# Substitutions in a minibinder against a Bacillales general stress protein

The binder covered a largely helical surface of a general stress protein from Bacillales, where exposed aliphatic and aromatic side chains lay among lysines and glutamates. The starting design had 84 residues and met this surface mainly with its first two helices and the loop between them.

Target sequence (possibly one domain of the protein): MTKRIDVENVVKAKETIEELVREGTHKEDIYVFSHETDLEDKMAEVFGTEEVGMKEQGVLNKIKNIFSKRGDELRDQFEALGLSEQSAREAEEVLDDGRLVIVVTSE

Starting binder: DEDEAIEDIAFFIGLFLYDDRDEGFNERQLIIIIRILRRLLARTDDPRIRREIIRLIRRARVRLRRRRARRRGRRRRRRRRRRQ

Folding the sequences together gives this model.
């Protein structure tokens, strides 16, 4: 049975994933979704915009794009993982708020 | 907060490095990821964050070795098909 866990930020997401693994959940059953945003802003916070090279930005953009999904594709993915149509809509709203969604599939 | 941002960046990189479902990064992209992780490591003194970044660097090196081995295997298969 597919389970959805909404978390406020990356710190909570990490804590939640660690607890799930400790409780016996396999990593391949855990899916993490995040709003398209803010790796570029975080890199700028750490390195400043002038210190990040074009090659580094390209790799980080690829990482960001994997987590950034269009609305139609996102709902389809949530439903393919086993979320109901309503739960998939709710998950999209959670992501639009800037939070994260963890989906745990069952075997 | 700079340590919080470092941890967030490391978290997203970790998701890719441990997720076998990804389309994967090519060899050059993995080398760049290792470079980013080393730069993050240089920016923090927090032992917990440093240990996590070191784990990620090790994981990225494992991925890089696997990628190089797969590339050599595909080149050998292509040569055998052409000779047949």
């Amino acid at each position: 049975m597919t389970k959805r866990i909404d978390v406020e930020n990356v710190v909570k997401a990490k804590e939640t994933i660690e607890e799930l693994v400790r409780e016996g959940t396999h990593k391949e059953d855990i899916y993490v979704f995040s709003h398209e945003t803010d790796l570029e802003d975080k890199m700028a916070e750490v390195f400043g915009t002038e210190e990040v090279g074009m090659k580094e930005q390209g790799v980080l953009n690829k990482i960001k794009n994997i987590f950034s999904k269009r609305g139609d594709e996102l709902r389809d993915q949530f439903e393919a993982l086993g979320l109901s149509e309503q739960s998939a809509r709710e998950a999209e709203e959670v992501l639009d708020d800037g939070r994260l969604v963890i989906v745990v599939t069952s075997e | 907060d700079e340590d919080e941002a470092i941890e967030d960046i490391a978290f997203f990189i970790g998701l890719f490095l441990y997720d076998d479902r990804d389309e994967g990064f090519n060899e050059r992209q993995l080398i760049i990821i290792i470079r980013i992780l080393r730069r993050l490591l240089a920016r923090t003194d927090d032992p917990r964050i440093r240990r996590e970044i070191i784990r990620l660097i090790r994981r990225a090196r494992v991925r890089l070795r696997r990628r190089r081995a797969r590339r050599r295997g595909r080149r050998r298969r292509r040569r055998r098909r052409r000779r047949q």

All structures and binding effects were computed rather than measured, and may be mistaken. Each variant was made from, and compared with, the best design so far, called the template. Substitutions always refer to the binder.

## R21K/R39L/R43K

R21K/R39L/R43K left predicted binding essentially unchanged. On helix 2, K43 reproduced the arginine's contacts with target V46, F47 and E51. L39 stayed against target F47 but could not hydrogen-bond to the E51 backbone, a role that binder R35 took up. Loop residue 21 lost touch with target Y31. The starting design remained the template.

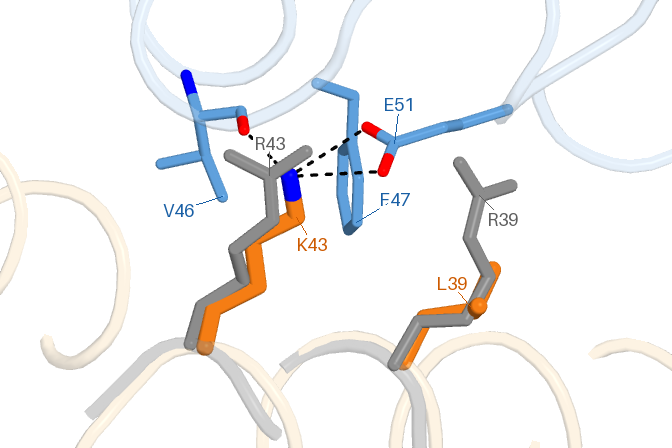
R43K and R39L near target V46, F47 and E51, with the old binder overlaid on the new pose, old side chains gray, new ones orange and target residues blue. These views use one predicted model apiece and draw its polar contacts as dashes; only those that persist from model to model count as bonds in the text.

## E2R/D8E

E2R/D8E was strongly favored by the calculation and became the template. Both positions lie on helix 1. R2 rested against target V46, as the glutamate had. E8 kept the salt bridge to target K42 and also reached V10, plausibly through its extra methylene. Elsewhere, binder R39 gained a salt bridge to target E56. These modest changes did not fully explain so large an effect.

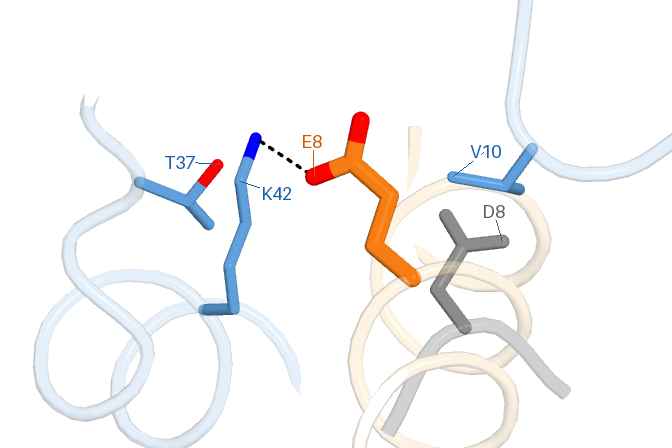
D8E with target V10, T37 and K42.

## F11S/L15N/F25Y

F11S/L15N/F25Y came out far behind in the prediction. The variant could not be placed reliably on the target. In the template, F11 had covered target V10, A13, K14 and L100, L15 had met V32 and F67, and loop residue F25 had met K62 and I63. Making two nonpolar positions on helix 1 polar at once probably undermined the interface.

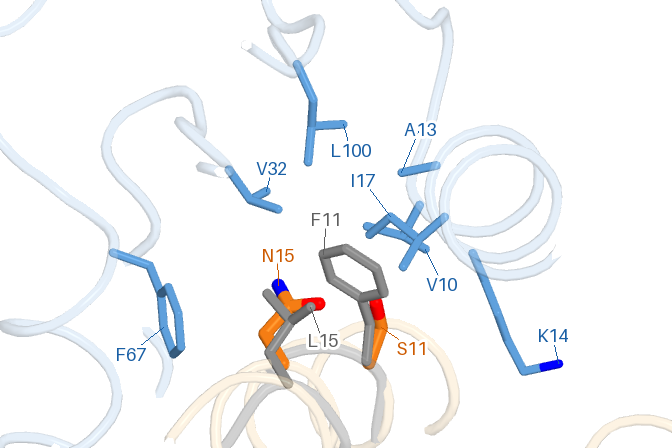
F11S and L15N, overlaid on the template's pose, with target V10, K14, V32 and F67.

## F16Y/D19F/Q29D

Predicted binding improved with F16Y/D19F/Q29D, and all three were carried forward. Loop residue D19 had made no persistent contact, whereas F19 settled against target K27, I30 and V32. On helix 2, D29 stayed beside target V59 and added a salt bridge to K62. Y16 retained the contact with target I63. Added nonpolar burial and the new charge pair may both have contributed.

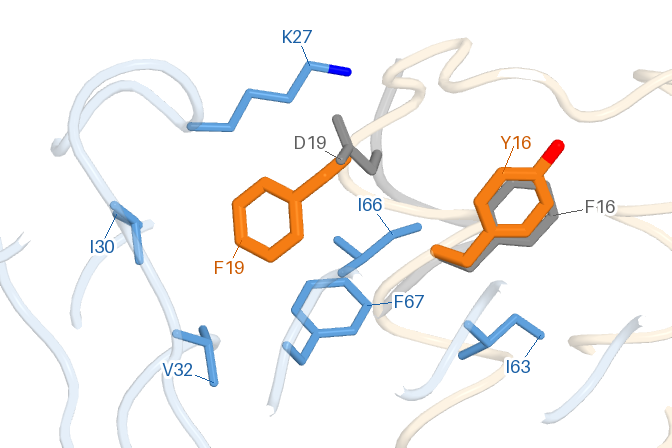
F16Y and D19F with target K27, I30, V32 and I63.

## F11A/F12Y/R83N

F11A/F12Y/R83N came out level with the template and was not kept. A11 still met target V10 and K14, exchanging A13 and L100 for V11, so a large ring seemed dispensable there. Y12 gained hydrogen bonds to target D38, perhaps offset by binder E8 losing its salt bridge to target K42. Position 83 lay away from the interface.

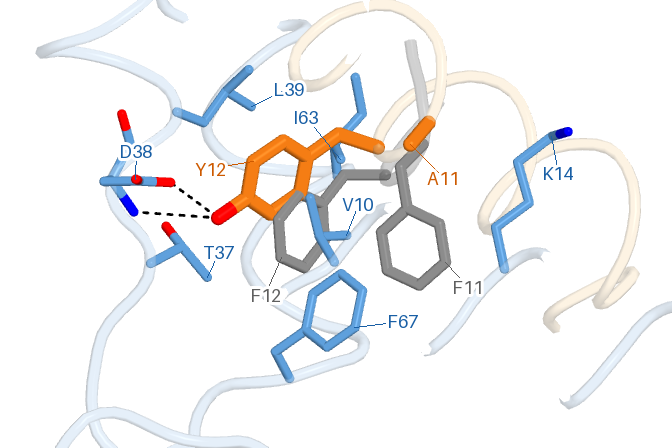
F12Y and F11A with target V10, K14, D38 and L39.

## F11A/Y18F/R83N

The calculation was similarly indifferent to F11A/Y18F/R83N. A11 again sat against target V10, V11 and K14. At the end of helix 1, F18 kept the tyrosine's contacts with target V21 and K27 and added I17. Its hydrogen bond to K27 came from the backbone and needed no hydroxyl. The template stayed as it was.

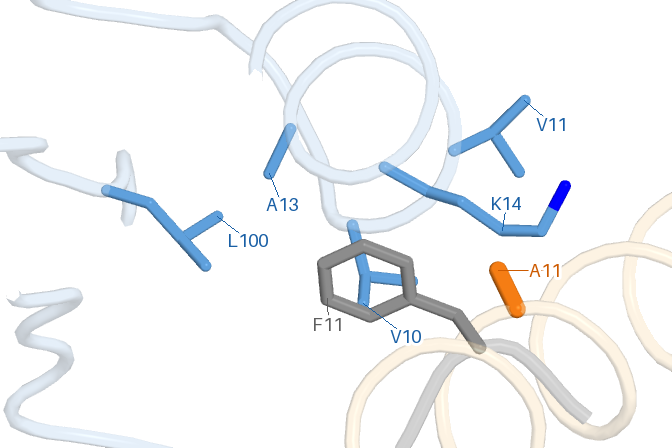
F11A with target V10, V11, A13, K14 and L100.

## D1Q/R39K/E52L

D1Q/R39K/E52L was expected to reduce affinity. K39 remained against target F47 but lacked the arginine's salt bridges to E51 and E56 and its hydrogen bond to the E51 backbone. On helix 3, L52 gave up a salt bridge to target K14, while residue 1 stayed peripheral. The lost charge pairs were a likely cause, although R39L had been tolerated in the starting design.

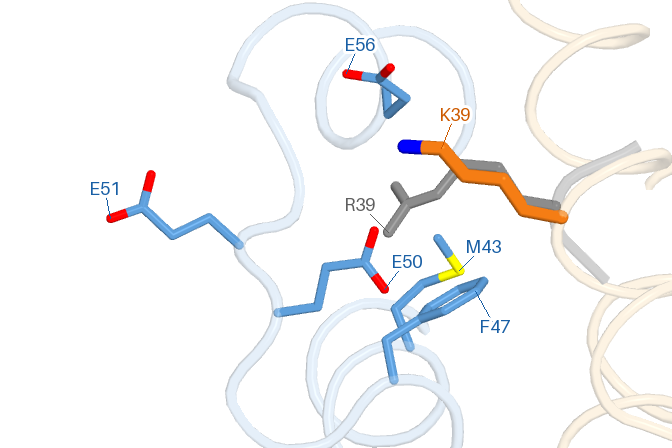
R39K with target F47, E51 and E56.

## I13Y/Y16M/R21V/L40M

I13Y/Y16M/R21V/L40M was disfavored by the calculation. Y13 reached target L60 and I63, where isoleucine had only grazed I63, but binder I36 lost L60, possibly through crowding. M16 and M40 preserved the contacts with target I63 and F47, respectively, and V21 was marginal. Binder R39 also lost its salt bridge to target E56.

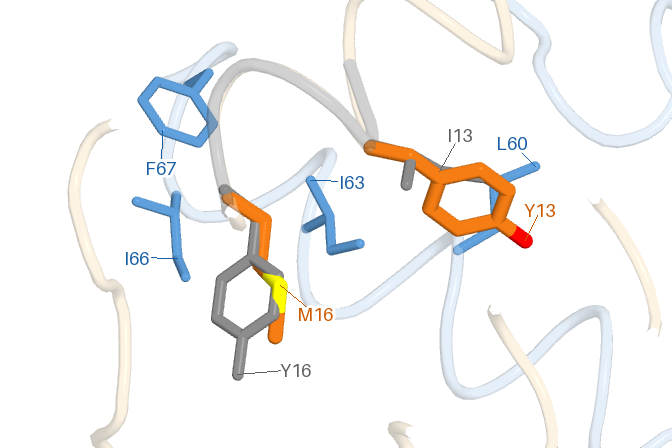
Y16M and I13Y with target L60, I63, I66 and F67.

## A5V/E8D/L15F/I32K

Predicted binding fell sharply with A5V/E8D/L15F/I32K. F15 added target I17 and I66 to the leucine's partners, but binder F11 and F12 lost contacts, suggesting that the ring shifted helix 1. D8 no longer reached target V10, and V5 traded target E45 for V46. On helix 2, K32 hydrogen-bonded to the target K55 backbone but no longer lay against E56.

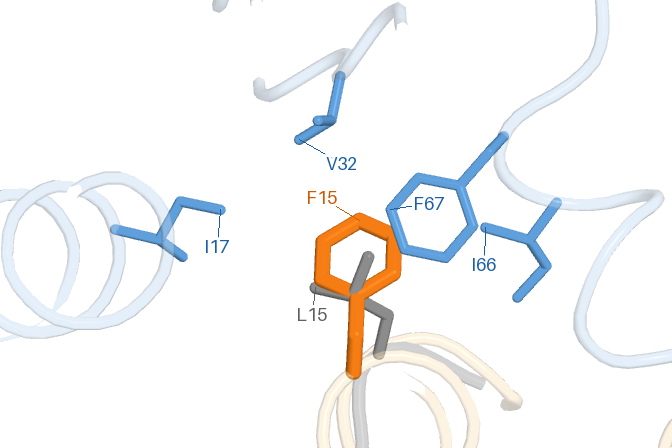
L15F with target I17, V32, I66 and F67.

## F12Y/Y18F/I32T/L56N

F12Y/Y18F/I32T/L56N came out ahead in the prediction and became the template. Y12 stayed against target S34, T37 and L39, exchanged F67 for V10, and hydrogen-bonded to S34, a good match for this partly polar site. F18 extended its reach to target K14, I17 and E18. T32 kept the isoleucine's partners, and N56 made no lasting contact. F12Y and Y18F had each appeared in neutral variants, so neither could be credited alone.

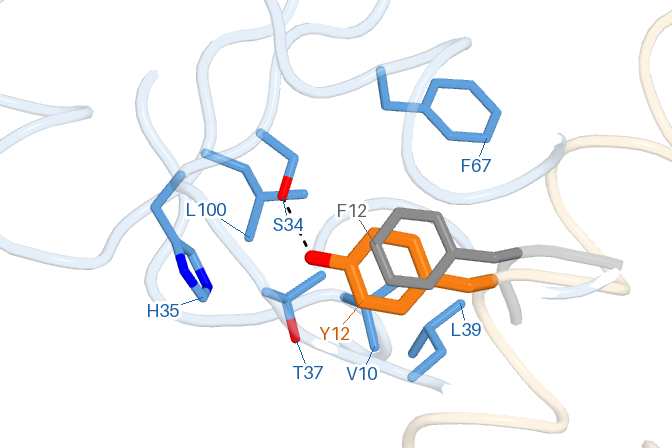
F12Y with target V10, S34, T37, L39 and F67.

## I9P/Y12K/I36N

I9P/Y12K/I36N was strongly disfavored by the calculation, and the binder shifted on the target. P9 lost target K42 and placed a helix breaker within helix 1. K12 paired with target E36 but abandoned S34, T37 and L39. N36 left the site formed by target M43, E56 and L60 for F47 and M54. Both helices thus appeared to lose their seating.

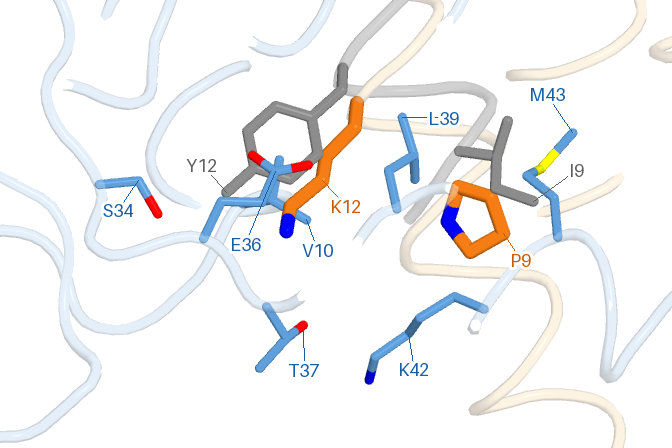
Y12K and I9P with target S34, E36, L39, K42 and M43.

## F18L/F25I/R59W/R77P

Predicted binding was about the same with F18L/F25I/R59W/R77P, which was not retained. L18 kept target I17, E18 and the hydrogen bond to K27 but covered less surface, and I25 held only target K62. W59 removed a positive charge near target K14, which may have compensated. Position 77 was outside the interface.

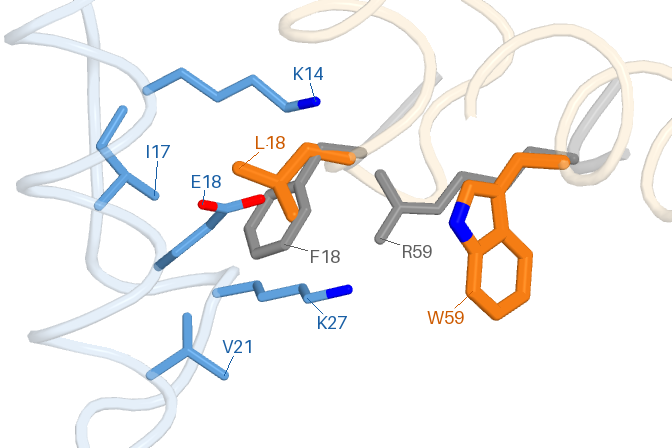
F18L and R59W with target K14, I17, E18, V21 and K27.

## Y16W/F18I/R39V

Y16W/F18I/R39V reduced predicted binding. W16 spread from target I66 onto I63 and F67, while binder I13 lost I63. I18 no longer reached target V21. V39 kept target F47 but lost the polar links to E51 and E56. The larger ring at 16 apparently could not make up for these losses.

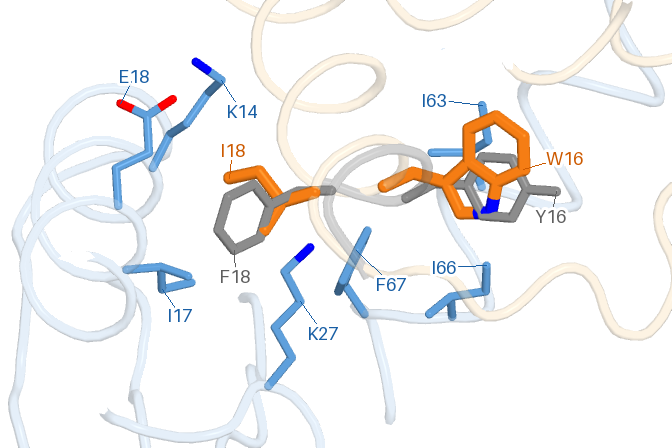
F18I and Y16W with target K14, I17, I63, I66 and F67.

## R2F/A5E/E23G/I36R

A large loss of affinity was predicted for R2F/A5E/E23G/I36R. R36 formed salt bridges with target E51 and E56 but withdrew from M43 and L60, which, as with I36N, suggested a need for a nonpolar side chain there. E5 brought like charge near target E45, and G23 lost target I66. F2 added target E45 to the existing V46 contact.

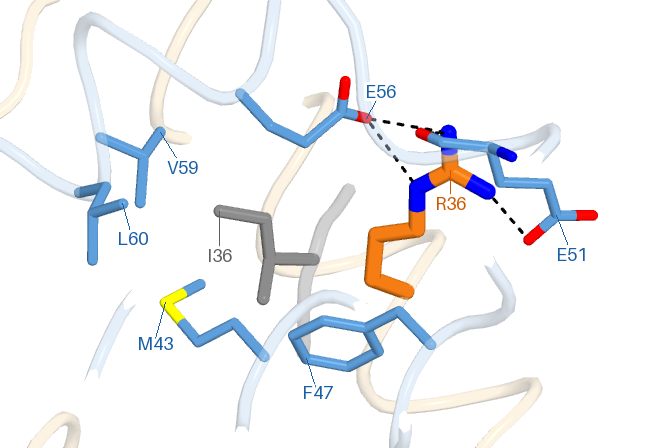
I36R with target M43, E51, E56 and L60.

## F11I/R39D

F11I/R39D came out behind in the prediction. I11 touched the same target residues as phenylalanine: V10, V11 and K14. D39 retained only target F47 and put a carboxylate where arginine had engaged the acidic E56 and the E51 backbone. Because position 11 had tolerated alanine, R39D seemed the likelier cause.

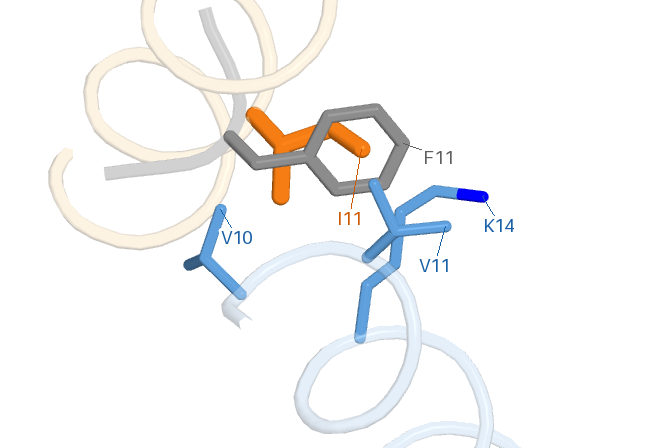
F11I with target V10, V11 and K14.

## Y16R/R21K

With Y16R/R21K, predicted binding was greatly reduced. R16 hydrogen-bonded to the target K62 backbone and lay across I63, I66 and F67, probably a costly place for a charge. K21 lost the arginine's hydrogen bonds to the backbone of target K27 and I30. R21K had been tolerated in the starting design, where those bonds were absent.

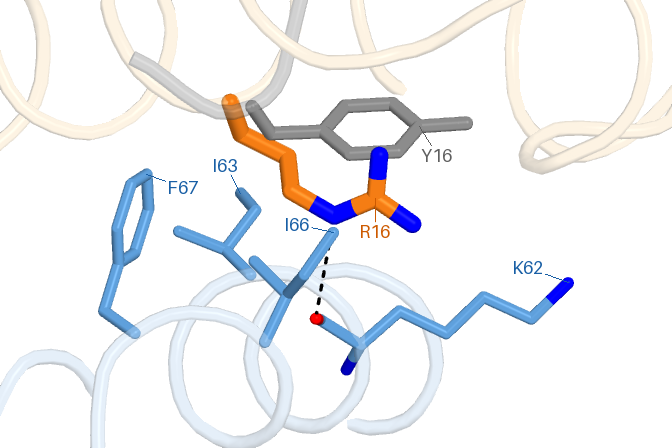
Y16R with target K62, I63, I66 and F67.

## F18Y/R48K

F18Y/R48K made no clear difference to predicted binding, and the template was retained. Y18 reproduced the phenylalanine's contacts with target K14, I17, E18, V21 and K27, indicating that either ring suited this site. K48, on helix 3, only brushed target V11.

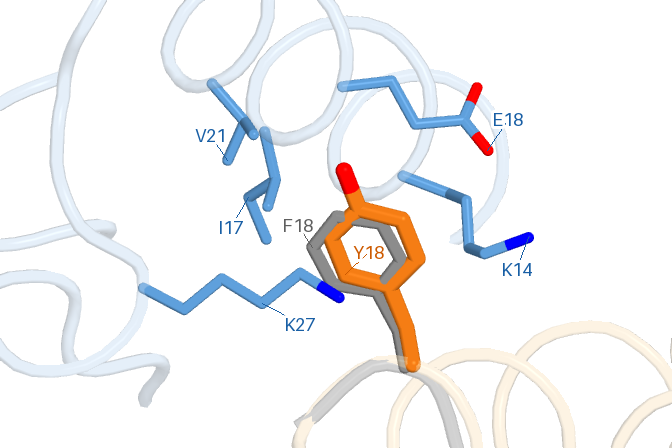
F18Y with target K14, I17, E18, V21 and K27.

## E8S/A10V/R21E

E8S/A10V/R21E was expected to reduce affinity substantially. S8 stayed near target K42 but lost the salt bridge, along with a hydrogen bond to T37. E21 could not replace arginine as a donor to the backbone of target K27 and I30. Binder residue 10 made no persistent target contact in either form. Losing polar anchors at two separate sites plausibly explained the result.

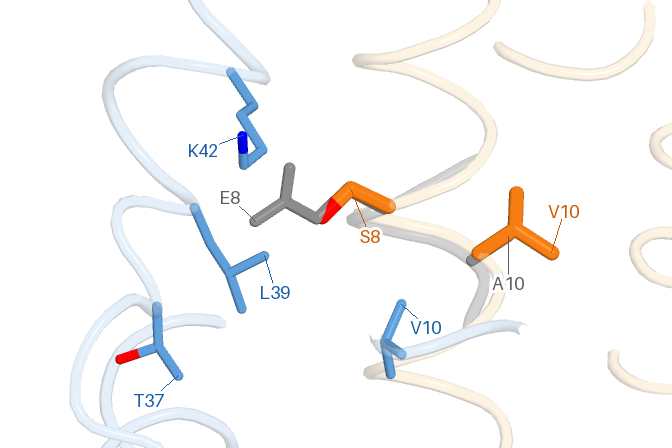
E8S and A10V with target V10, T37, L39 and K42.

## E8L/F19V/E23M

The calculation disfavored E8L/F19V/E23M. L8 lay against target T37, L39 and K42 but had neither of the glutamate's polar bonds. V19 was apparently too short to fill the site that phenylalanine had occupied at target I17, I30 and V32. M23 kept the contact with target I66.

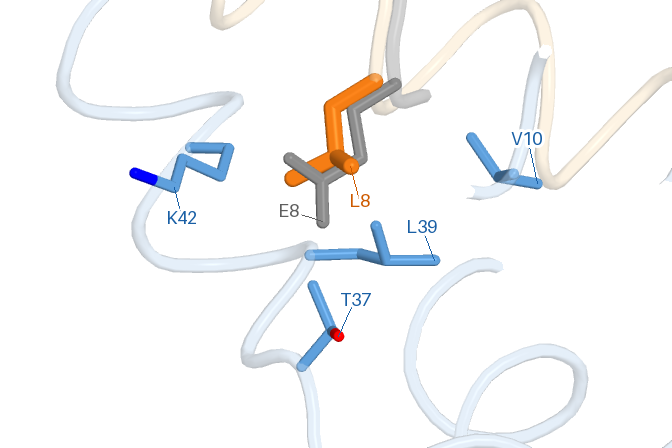
E8L with target V10, T37, L39 and K42.

## Final design and requirements of the target

The best design combined E2R/D8E, F16Y/D19F/Q29D and F12Y/Y18F/I32T/L56N. It came out far ahead of the starting design in the prediction, with a confidently modelled interface.

Final binder: DRDEAIEEIAFYIGLYLFFDRDEGFNERDLITIIRILRRLLARTDDPRIRREIIRNIRRARVRLRRRRARRRGRRRRRRRRRRQ

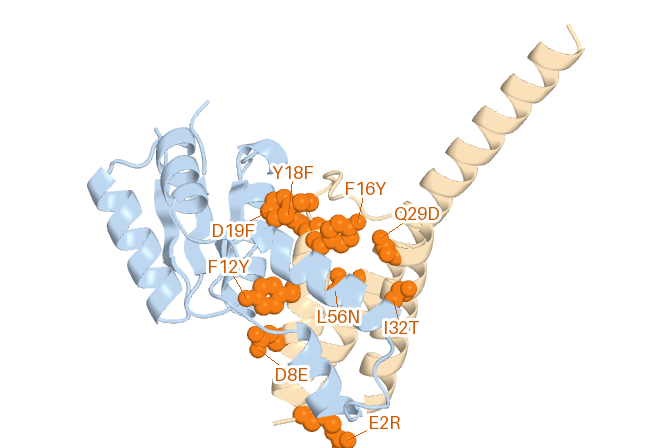
The final complex, with the target pale blue, the binder pale orange and side chains that differ from the start as orange spheres.

Because substitutions were always made in groups, preferences at single positions remained inferences. The predictions favored a nonpolar core, with binder L15 against target F67, F19 against I17, I30 and V32, and I9 and I36 against M43. They also favored tyrosine or phenylalanine at binder positions 12 and 16. Position 18 accepted either ring, or leucine, and position 11 accepted alanine.

Around this core, the favored design paired binder E8 with target K42 and T37, and D29 with target K62. Binder R21 bonded to the backbone of target K27 and I30, and R39 to target E56 and the E51 backbone. Both arginines seemed more important once the interface had evolved from the start.

The predictions argued against variants with polar or charged residues at binder positions 15 and 36, a positive charge at 12 or 16, proline at 9, a bulkier residue at 15, a smaller one at 19, or any tested replacement of E8. Extra contacts alone did not ensure better predicted binding, particularly when existing ones were displaced.